Client: My target is a helix-turn-helix protein from Microbacteriaceae. Its sequence is: MSAGELGSYLRARREAVPPESVGVATGARRRVAGLRREEVALLAGISAEYYVRLEQGRERNPSPQVVAGLVRALALDRPAEDFLRALAGQPPSPRRSATTDPGLVAFLDALSTTPAMAHDRVLTVVASNRLARGLTPAFTPGVNLLRAALFDPGLRSLYQGAEEAIGRLVSYLRAQAAVPPPDPRLADLVAELSAASPLFALLWARQEVVPAANGVNLLLHERYGALELRFERLTPAGSDDPVVVVYHAAPGSATERALEALARDQLGAAAALGAEDGSATVRIHSSAASATSGQPESSVKEWPRPSNSR

My starting design is a 65-residue minibinder: MTVDEALRIIDELMEEYKDDEPVMAYLKSIKAKLKKAKRTGDKELAEFMIGEFELVMELLKKKRR

Backbone model:
């Protein structure tokens, strides 16, 4: 059953691919709108005879390498690739770094009183709205949330119960480590943090699982006071990367009024600076970057420096 | 808290948690780092390590039950 469906799918996609989109020259008198079978075979690095057998359903179990070649040859996007792999009885392709979707960025920016950000599998912020950045510079794209929580005293003092927030981030990272295939970025982060933070090493070694859930962050914000921020963790359809985190308050609460004040302050700050609405550049003073990469002879590889010195 | 106060509390916790290998490994590590910070006069490292230790004490307080 699925072998015939695989062949039909390959044929449909082959007929739909514009030859020029995959680098195949089109003569003035091309008879087919899509790719010829021999063209797909060439681009996928397989014999034309073998490809014909795939389309006919006479070959049922293409190798992962053959499927990867077909994905390239047919220029399949991620949903189409996942469908092809499913028809071939293979797991979805492993995730790489999250690619920031312009639609996601526009969506986050449209939220008028809801701070929101998105992070990848290794807790690096990949997108955030102005409100989120107004709560903390830790929500700036490029910042790793766990590294910041472990080493930035400003971020640690922002949270009531910072140990609980750090524990949730470590639990998230541990859950990601259990998802095959191994991710070199995750392994590198774990090695870095284990060497630099005894707290991280302790949390990682205990392997305690805190259920991943929506929840409440209790903040003591220097400007906006005590905040009881509820958060919701959202994932795109068909994907667990990036994770979008939106922050909100109980209706009628002091926190809701604080979020409205945050929104006014961010709107006013943008107007006062004359900033272009189309600017995607985040202007963060990151002079407090963990610049001590040159460790003393045998001590911590990297730890936060006090950046907000008086 | 002072480095000396932290070191004293660490010694007390090492006796309390002697059978908890991850906690013992943490306590040994932070004890060594605090002693180094005191010996070298590194106030910045000492403040960071004490701040981290305070978080761990909150974690241990909640896990004792």
């Amino acid at each position: 059953m699925s072998a015939g469906e695989l062949g039909s799918y390959l044929r449909a996609r082959r007929e739909a691919v514009p030859p020029e989109s995959v680098g195949v020259a089109t003569g003035a008198r091309r008879r087919v709108a899509g790719l010829r079978r021999e063209e797909v075979a060439l681009l996928a690095g397989i014999s034309a005879e073998y490809y014909v057998r795939l389309e006919q359903g006479r070959e049922r179990n293409p190798s992962p390498q053959v499927v990867a070649g077909l994905v390239r040859a047919l220029a399949l996007d991620r949903p189409a690739e996942d469908f092809l792999r499913a028809l071939a009885g293979q797991p979805p392709s492993p995730r790489r770094s999250a690619t920031t979707d312009p639609g996601l960025v526009a969506f986050l920016d449209a939220l008028s009183t809801t701070p929101a950000m998105a992070h990848d599998r290794v807790l690096t912020v990949v997108a955030s709205n102005r409100l989120a950045r107004g709560l903390t510079p830790a929500f700036t794209p490029g910042v790793n949330l766990l590294r910041a929580a472990l080493f930035d005293p400003g971020l640690r003092s922002l949270y009531q119960g910072a140990e609980e927030a750090i524990g949730r981030l470590v639990s998230y990272l541990r859950a990601q480590a259990a998802v095959p295939p191994p991710d070199p970025r995750l392994a590198d982060l774990v090695a870095e943090l284990s060497a630099a933070s005894p707290l991280f090493a302790l949390l990682w070694a205990r392997q305690e699982v805190v259920p991943a859930a929506n929840g409440v962050n209790l903040l003591l914000h220097e400007r906006y006071g005590a905040l009881e921020l509820r958060f919701e963790r959202l994932t795109p359809a068909g994907s667990d990367d990036p994770v979008v985190v939106v922050y909100h308050a109980a209706p009628g609460s002091a926190t809701e009024r604080a979020l409205e004040a945050l929104a006014r302050d961010q709107l006013g700050a943008a107007a006062a600076l004359g900033a272009e609405d189309g600017s995607a550049t985040v202007r963060i003073h990151s002079s407090a970057a963990s610049a001590t990469s040159g460790q003393p002879e045998s001590s911590v590889k990297e730890w936060p420096r006090p950046s907000n010195s008086r | 808290m002072t480095v000396d106060e932290a070191l004293r509390i660490i010694d007390e916790l090492m006796e309390e948690y002697k059978d908890d290998e991850p906690v013992m490994a943490y306590l040994k590590s932070i004890k060594a780092k605090l002693k180094k910070a005191k010996r070298t006069g590194d106030k910045e490292l000492a403040e960071f390590m004490i701040g981290e230790f305070e978080l761990v004490m909150e974690l241990l307080k909640k896990k004792r039950r």

What does the site look like?

Consultant: It is mostly helical. The target's Pro198, Leu199, Leu202 and Leu203 form a nonpolar patch, with Phe151, Ser197 and the charged Arg156, Glu163, Glu164, Arg206 and Glu208 nearby. The binder meets it with its second and third helices. Every structure and change in binding described here is a prediction rather than a measurement.

Client: The first candidate is E52P. Should it be considered a gain-of-binding variant?

Consultant: No, it is predicted to lose a great deal of binding. The binder's Glu52 hydrogen-bonds to the target's Ser197 and the backbone of Leu199, while resting against Pro198 and Leu199. With proline, the binder cannot be placed reliably. Proline cannot make those side-chain bonds and may also distort the third helix.

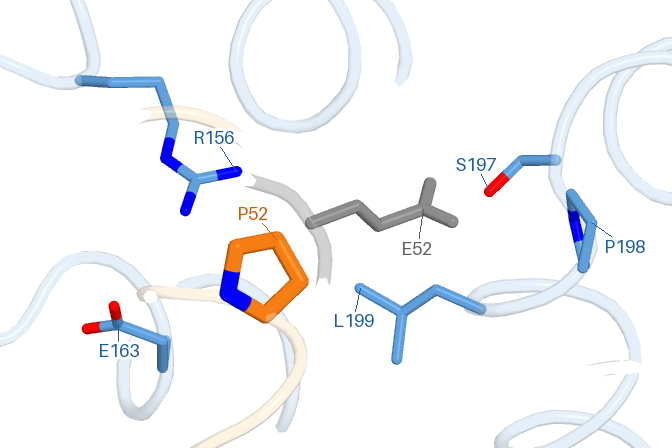
E52P is shown with the old side chain in gray, the new one in orange, and target residues including Ser197, Pro198 and Leu199 in blue. Here and below, any dashes link polar atoms that lie close in one sampled model; only those that persist from model to model count as bonds in the text.

Client: Could D20Y weaken the interaction with the target?

Consultant: Yes, it is expected to weaken it severely. Asp20, in a binder loop, only grazes the target's Arg206, yet tyrosine leaves the binding arrangement uncertain. Losing a negative charge near arginine may matter, though so faint a contact hardly explains the size of the loss. The starting design stands.

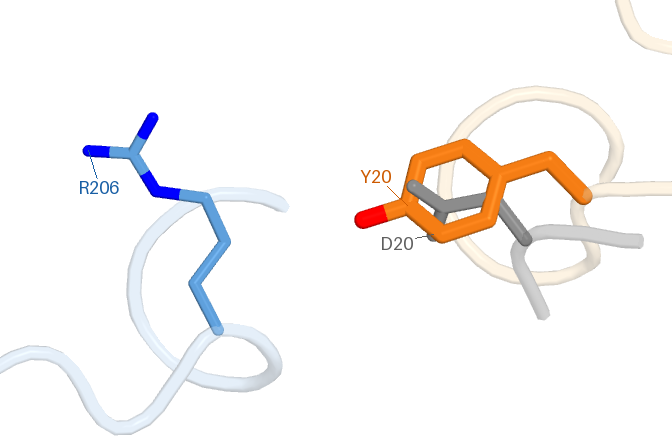
D20Y is shown with the target's Arg206.

Client: In what direction, if any, would S29D move binding?

Consultant: Upward, in the prediction, making this the best design so far. Serine and aspartate at this second-helix position both just brush the target's Pro198. The binder shifts, and its Tyr26 and Lys33 lose their packing against the target's Leu199 and Pro198, respectively. These contacts do not explain the gain.

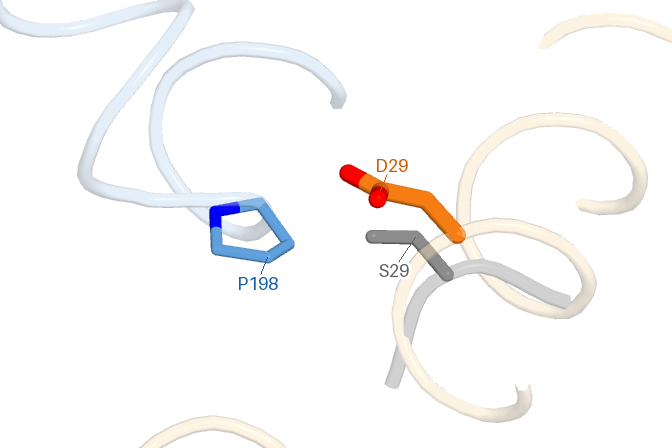
S29D is shown with the target's Pro198.

Client: With Asp29 kept, does L55A count as a gain-of-binding substitution?

Consultant: No, modelled binding falls, so Leu55 stays. From the binder's third helix, it lies against the target's Arg156, Glu163 and Leu199. Alanine scarcely reaches them, and the binder moves. Leucine probably fills the space between Leu199 and the carbon stems of those charged side chains.

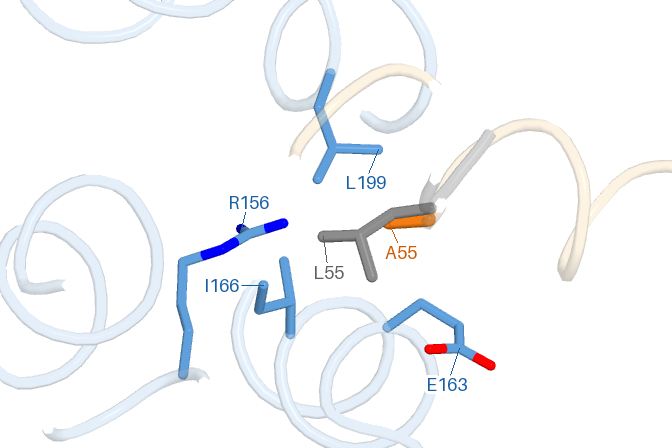
L55A is shown with the target's Arg156, Glu163, Ile166 and Leu199.

Client: Could K33R+V56A weaken the interaction?

Consultant: Unlikely; the pair is predicted to strengthen it. The binder's Lys33 only skims the target's Pro198, whereas Arg33 packs against it and hydrogen-bonds to the backbone of Ala195. The binder's Val56 rests on the target's Leu202, while Ala56 merely brushes Leu199. The binder resettles, bringing its Tyr26 onto the target's Leu199 and its Leu59 onto Leu203. Arginine's reach may help, as may the room alanine leaves, but their effects cannot be separated. Both join Asp29 in the best design so far.

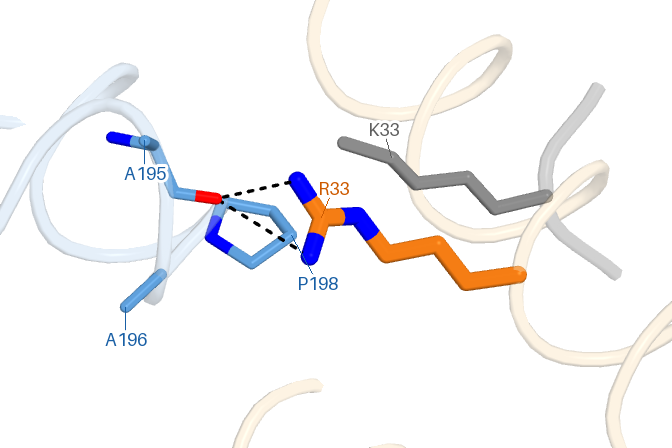
K33R is shown with the target's Ala195, Ala196 and Pro198.

Client: Which way, if any, would V23A+F48V move binding?

Consultant: Sharply downward, by the prediction, so neither is kept. The binder's position 23 has only marginal contact with the target's Leu202 either way. Its Phe48, on the third helix, sits against the target's Phe151, which valine hardly reaches. Losing that aromatic contact is a plausible cause, although V23A may contribute.

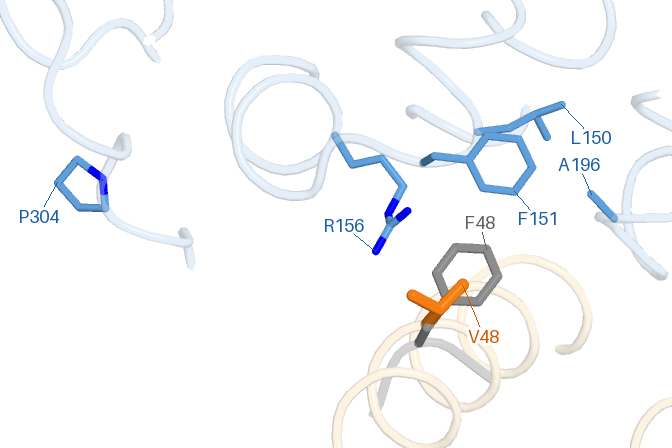
F48V is shown with target residues including Leu150, Phe151 and Arg156.

Client: Should D29E be considered a gain-of-binding variant?

Consultant: No, computed binding is about the same. In the best design so far, the binder's Asp29 now packs against the target's Pro198, and glutamate does likewise. The binder's Arg33 gains a hydrogen bond to the target's Ala196 backbone, and its Lys63 a salt bridge with Glu208, without clear benefit. Asp29 stays.

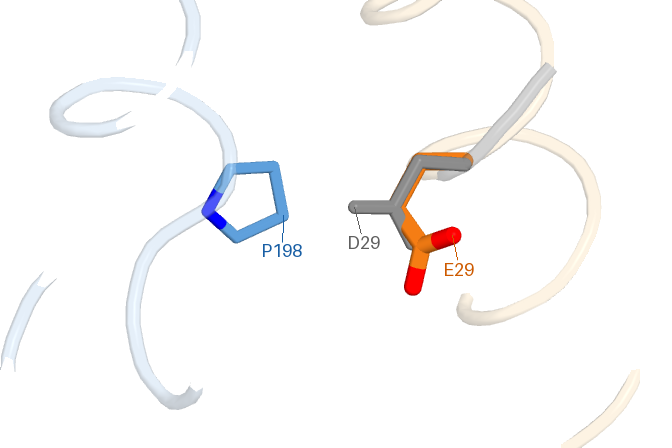
D29E is shown with the target's Pro198.

Client: Might R33E+L59E weaken the interaction?

Consultant: Yes, a large loss is predicted, and the pair is dropped. The binder's Glu33 has no lasting target contact, giving up arginine's hold on Ala195 and Pro198. Its Glu59 still meets the target's Leu203, but loses leucine's contact with Glu163 and sits near the target's negatively charged Glu208. Lost contacts and charge repulsion could both be responsible.

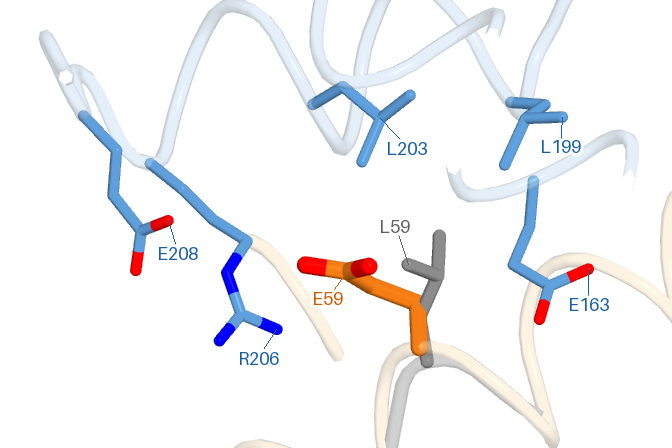
L59E is shown with target residues including Glu163, Leu203 and Glu208.

Client: In what direction, if any, would A56K+K62I take binding?

Consultant: Far downward, as modelled, with the binder docking differently. Its Ala56 lightly touches the target's Leu199, whereas Lys56 hydrogen-bonds to the backbones of Ser157 and Tyr159 and lies against Leu220. Replacing the binder's Lys62 removes salt bridges with the target's Glu163 and Glu164, and isoleucine finds no stable partner. Either substitution could upset the earlier arrangement, and neither carries forward.

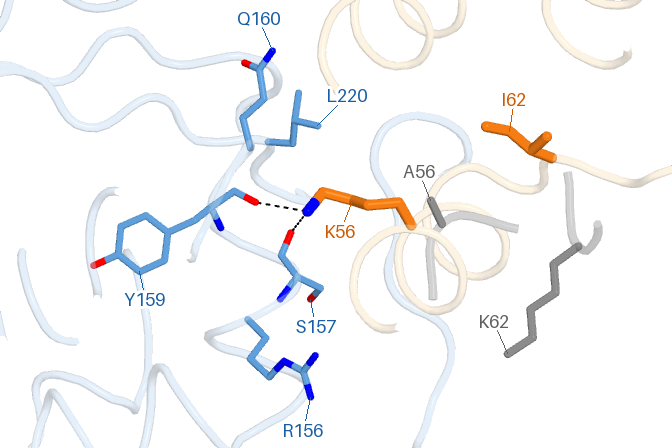
A56K+K62I is shown with the old binder laid onto the new pose, alongside target residues including Ser157, Tyr159 and Leu220.

Client: Would F48Y+A56Y qualify as a gain-of-binding variant?

Consultant: No, it is expected to lose binding and is set aside. The binder's Tyr48 keeps the contact with the target's Phe151. Its Tyr56 presses on the target's Leu199 and Leu202, covering more than alanine does, but its Leu59 comes off Leu203. Bulk at position 56 may prop the helix away, though the added hydroxyl at 48 could also carry a cost.

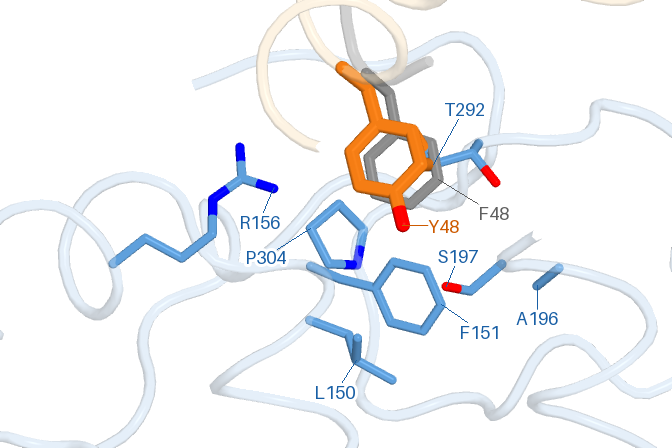
F48Y is shown with target residues including Leu150, Phe151 and Ser197.

Client: Could F48W+K63T weaken the interaction?

Consultant: Unlikely; predicted binding stays similar. The binder's Trp48 still meets the target's Phe151, adding contact with Ser197 and a hydrogen bond to the Leu150 backbone. Its Lys63 puts a positive charge near the target's Arg206, which neutral Thr63 only grazes. Both changes look chemically helpful, so the contacts leave the lack of gain unexplained. The best design so far is unchanged.

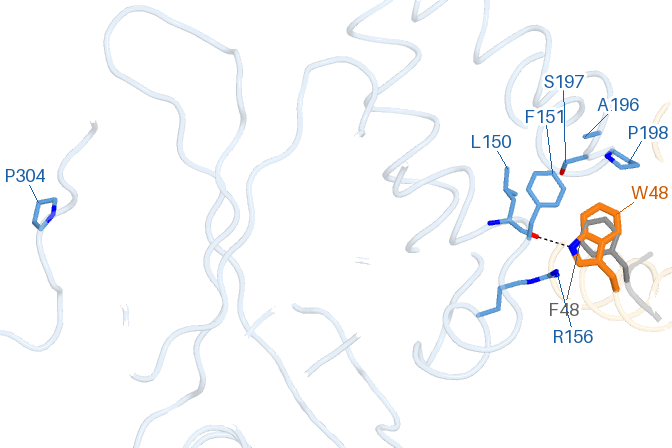
F48W is shown with target residues including Leu150, Phe151 and Ser197.

Client: Where, if anywhere, would E52T move binding?

Consultant: Steeply downward in the prediction, with no dependable placement of the binder, so Glu52 stays. Threonine can form hydrogen bonds, but is probably too short to reach the target's Ser197 and Leu199 backbone as glutamate does. Together with E52P, this suggests that those bonds anchor the interface.

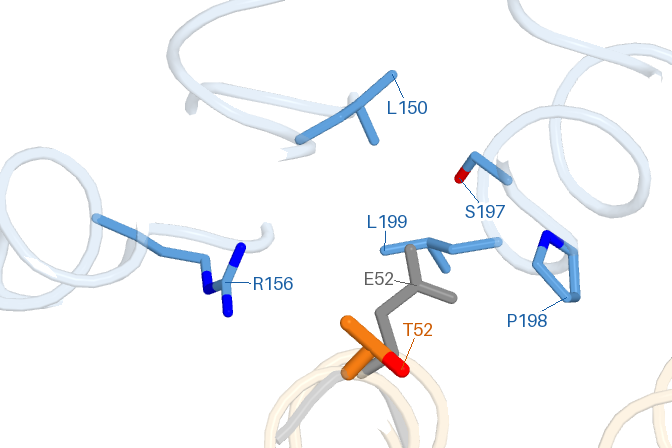
E52T is shown with target residues including Arg156, Ser197 and Leu199.

Client: Should L59G be considered a gain-of-binding variant?

Consultant: No, computed binding drops, and Leu59 is retained. This binder leucine spans the target's Glu163 and Leu203, while glycine makes only faint contact with Glu163. The binder's Glu58 also parts from Glu163, and its Lys62 loses the salt bridge to that residue. Leucine probably helps seat this end of the helix, and glycine may loosen the helix itself.

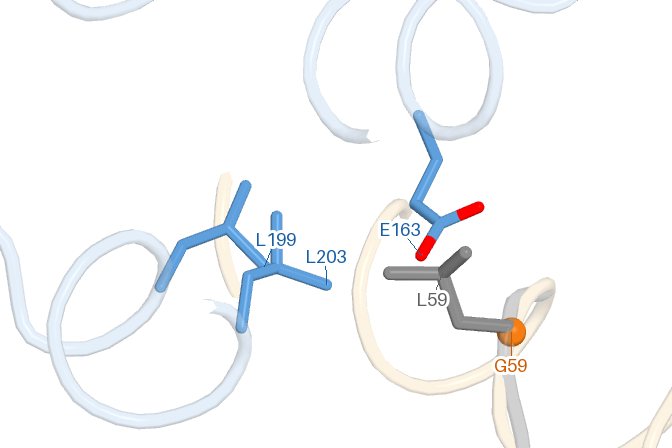
L59G is shown with the target's Glu163, Leu199 and Leu203.

Client: Could Y26F weaken the interaction?

Consultant: Unlikely; it is predicted to strengthen it, giving a new best design so far. On the binder's second helix, either ring covers the target's Pro198, Leu199 and Leu202. With phenylalanine, the binder shifts and its Ile30 also settles against Pro198. A ring without the polar hydroxyl may suit this nonpolar patch better.

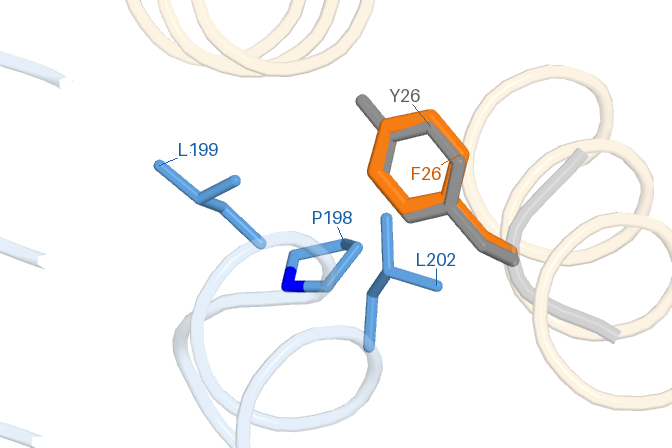
Y26F is shown with the target's Pro198, Leu199 and Leu202.

Client: Which design is best overall?

Consultant: The one carrying Y26F+S29D+K33R+V56A. It is predicted to bind far better than the starting design, and its interface is modelled with confidence. Its sequence is: MTVDEALRIIDELMEEYKDDEPVMAFLKDIKARLKKAKRTGDKELAEFMIGEFELAMELLKKKRR

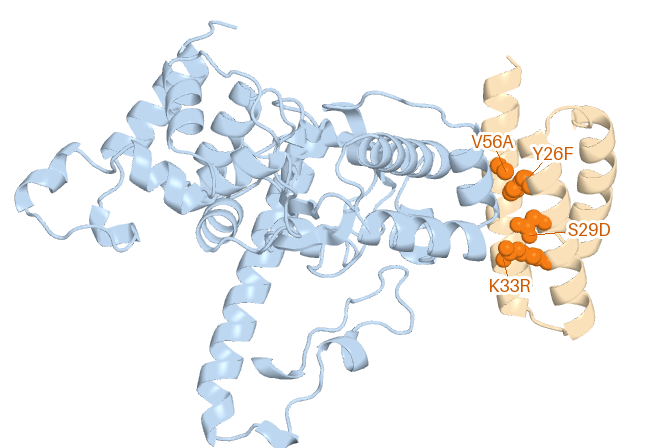
The whole final complex is shown with the target in pale blue, the binder in pale orange, and the side chains that differ from the start as orange spheres.

Client: What does this target want from a binder?

Consultant: The predictions favor nonpolar packing around a polar anchor. That anchor appears to be the binder's Glu52, which hydrogen-bonds to the target's Ser197 and Leu199 backbone and, in the final design, forms a salt bridge with Arg156. Around it, they favor phenylalanine at binder position 26 over the target's Pro198, Leu199 and Leu202, and leucines at 55 and 59 against Leu199 and Leu203, respectively. Either acidic residue suits binder position 29, and aspartate is preferred to tyrosine at 20, where it ends up paired with the target's Arg206.

Other preferences are less certain because they come from paired substitutions: an aromatic ring at binder position 48 facing the target's Phe151, arginine at 33 reaching the Ala195 backbone, a small residue at 56, and lysine at 62 beside Glu163 and Glu164.

The predictions argue against replacing the binder's Glu52 with proline or threonine, or trimming its Leu55 or Leu59. More tentatively, they discourage acids at 33 and 59, a small side chain at 48, bulk or charge at 56, and removing the positive charge at 62.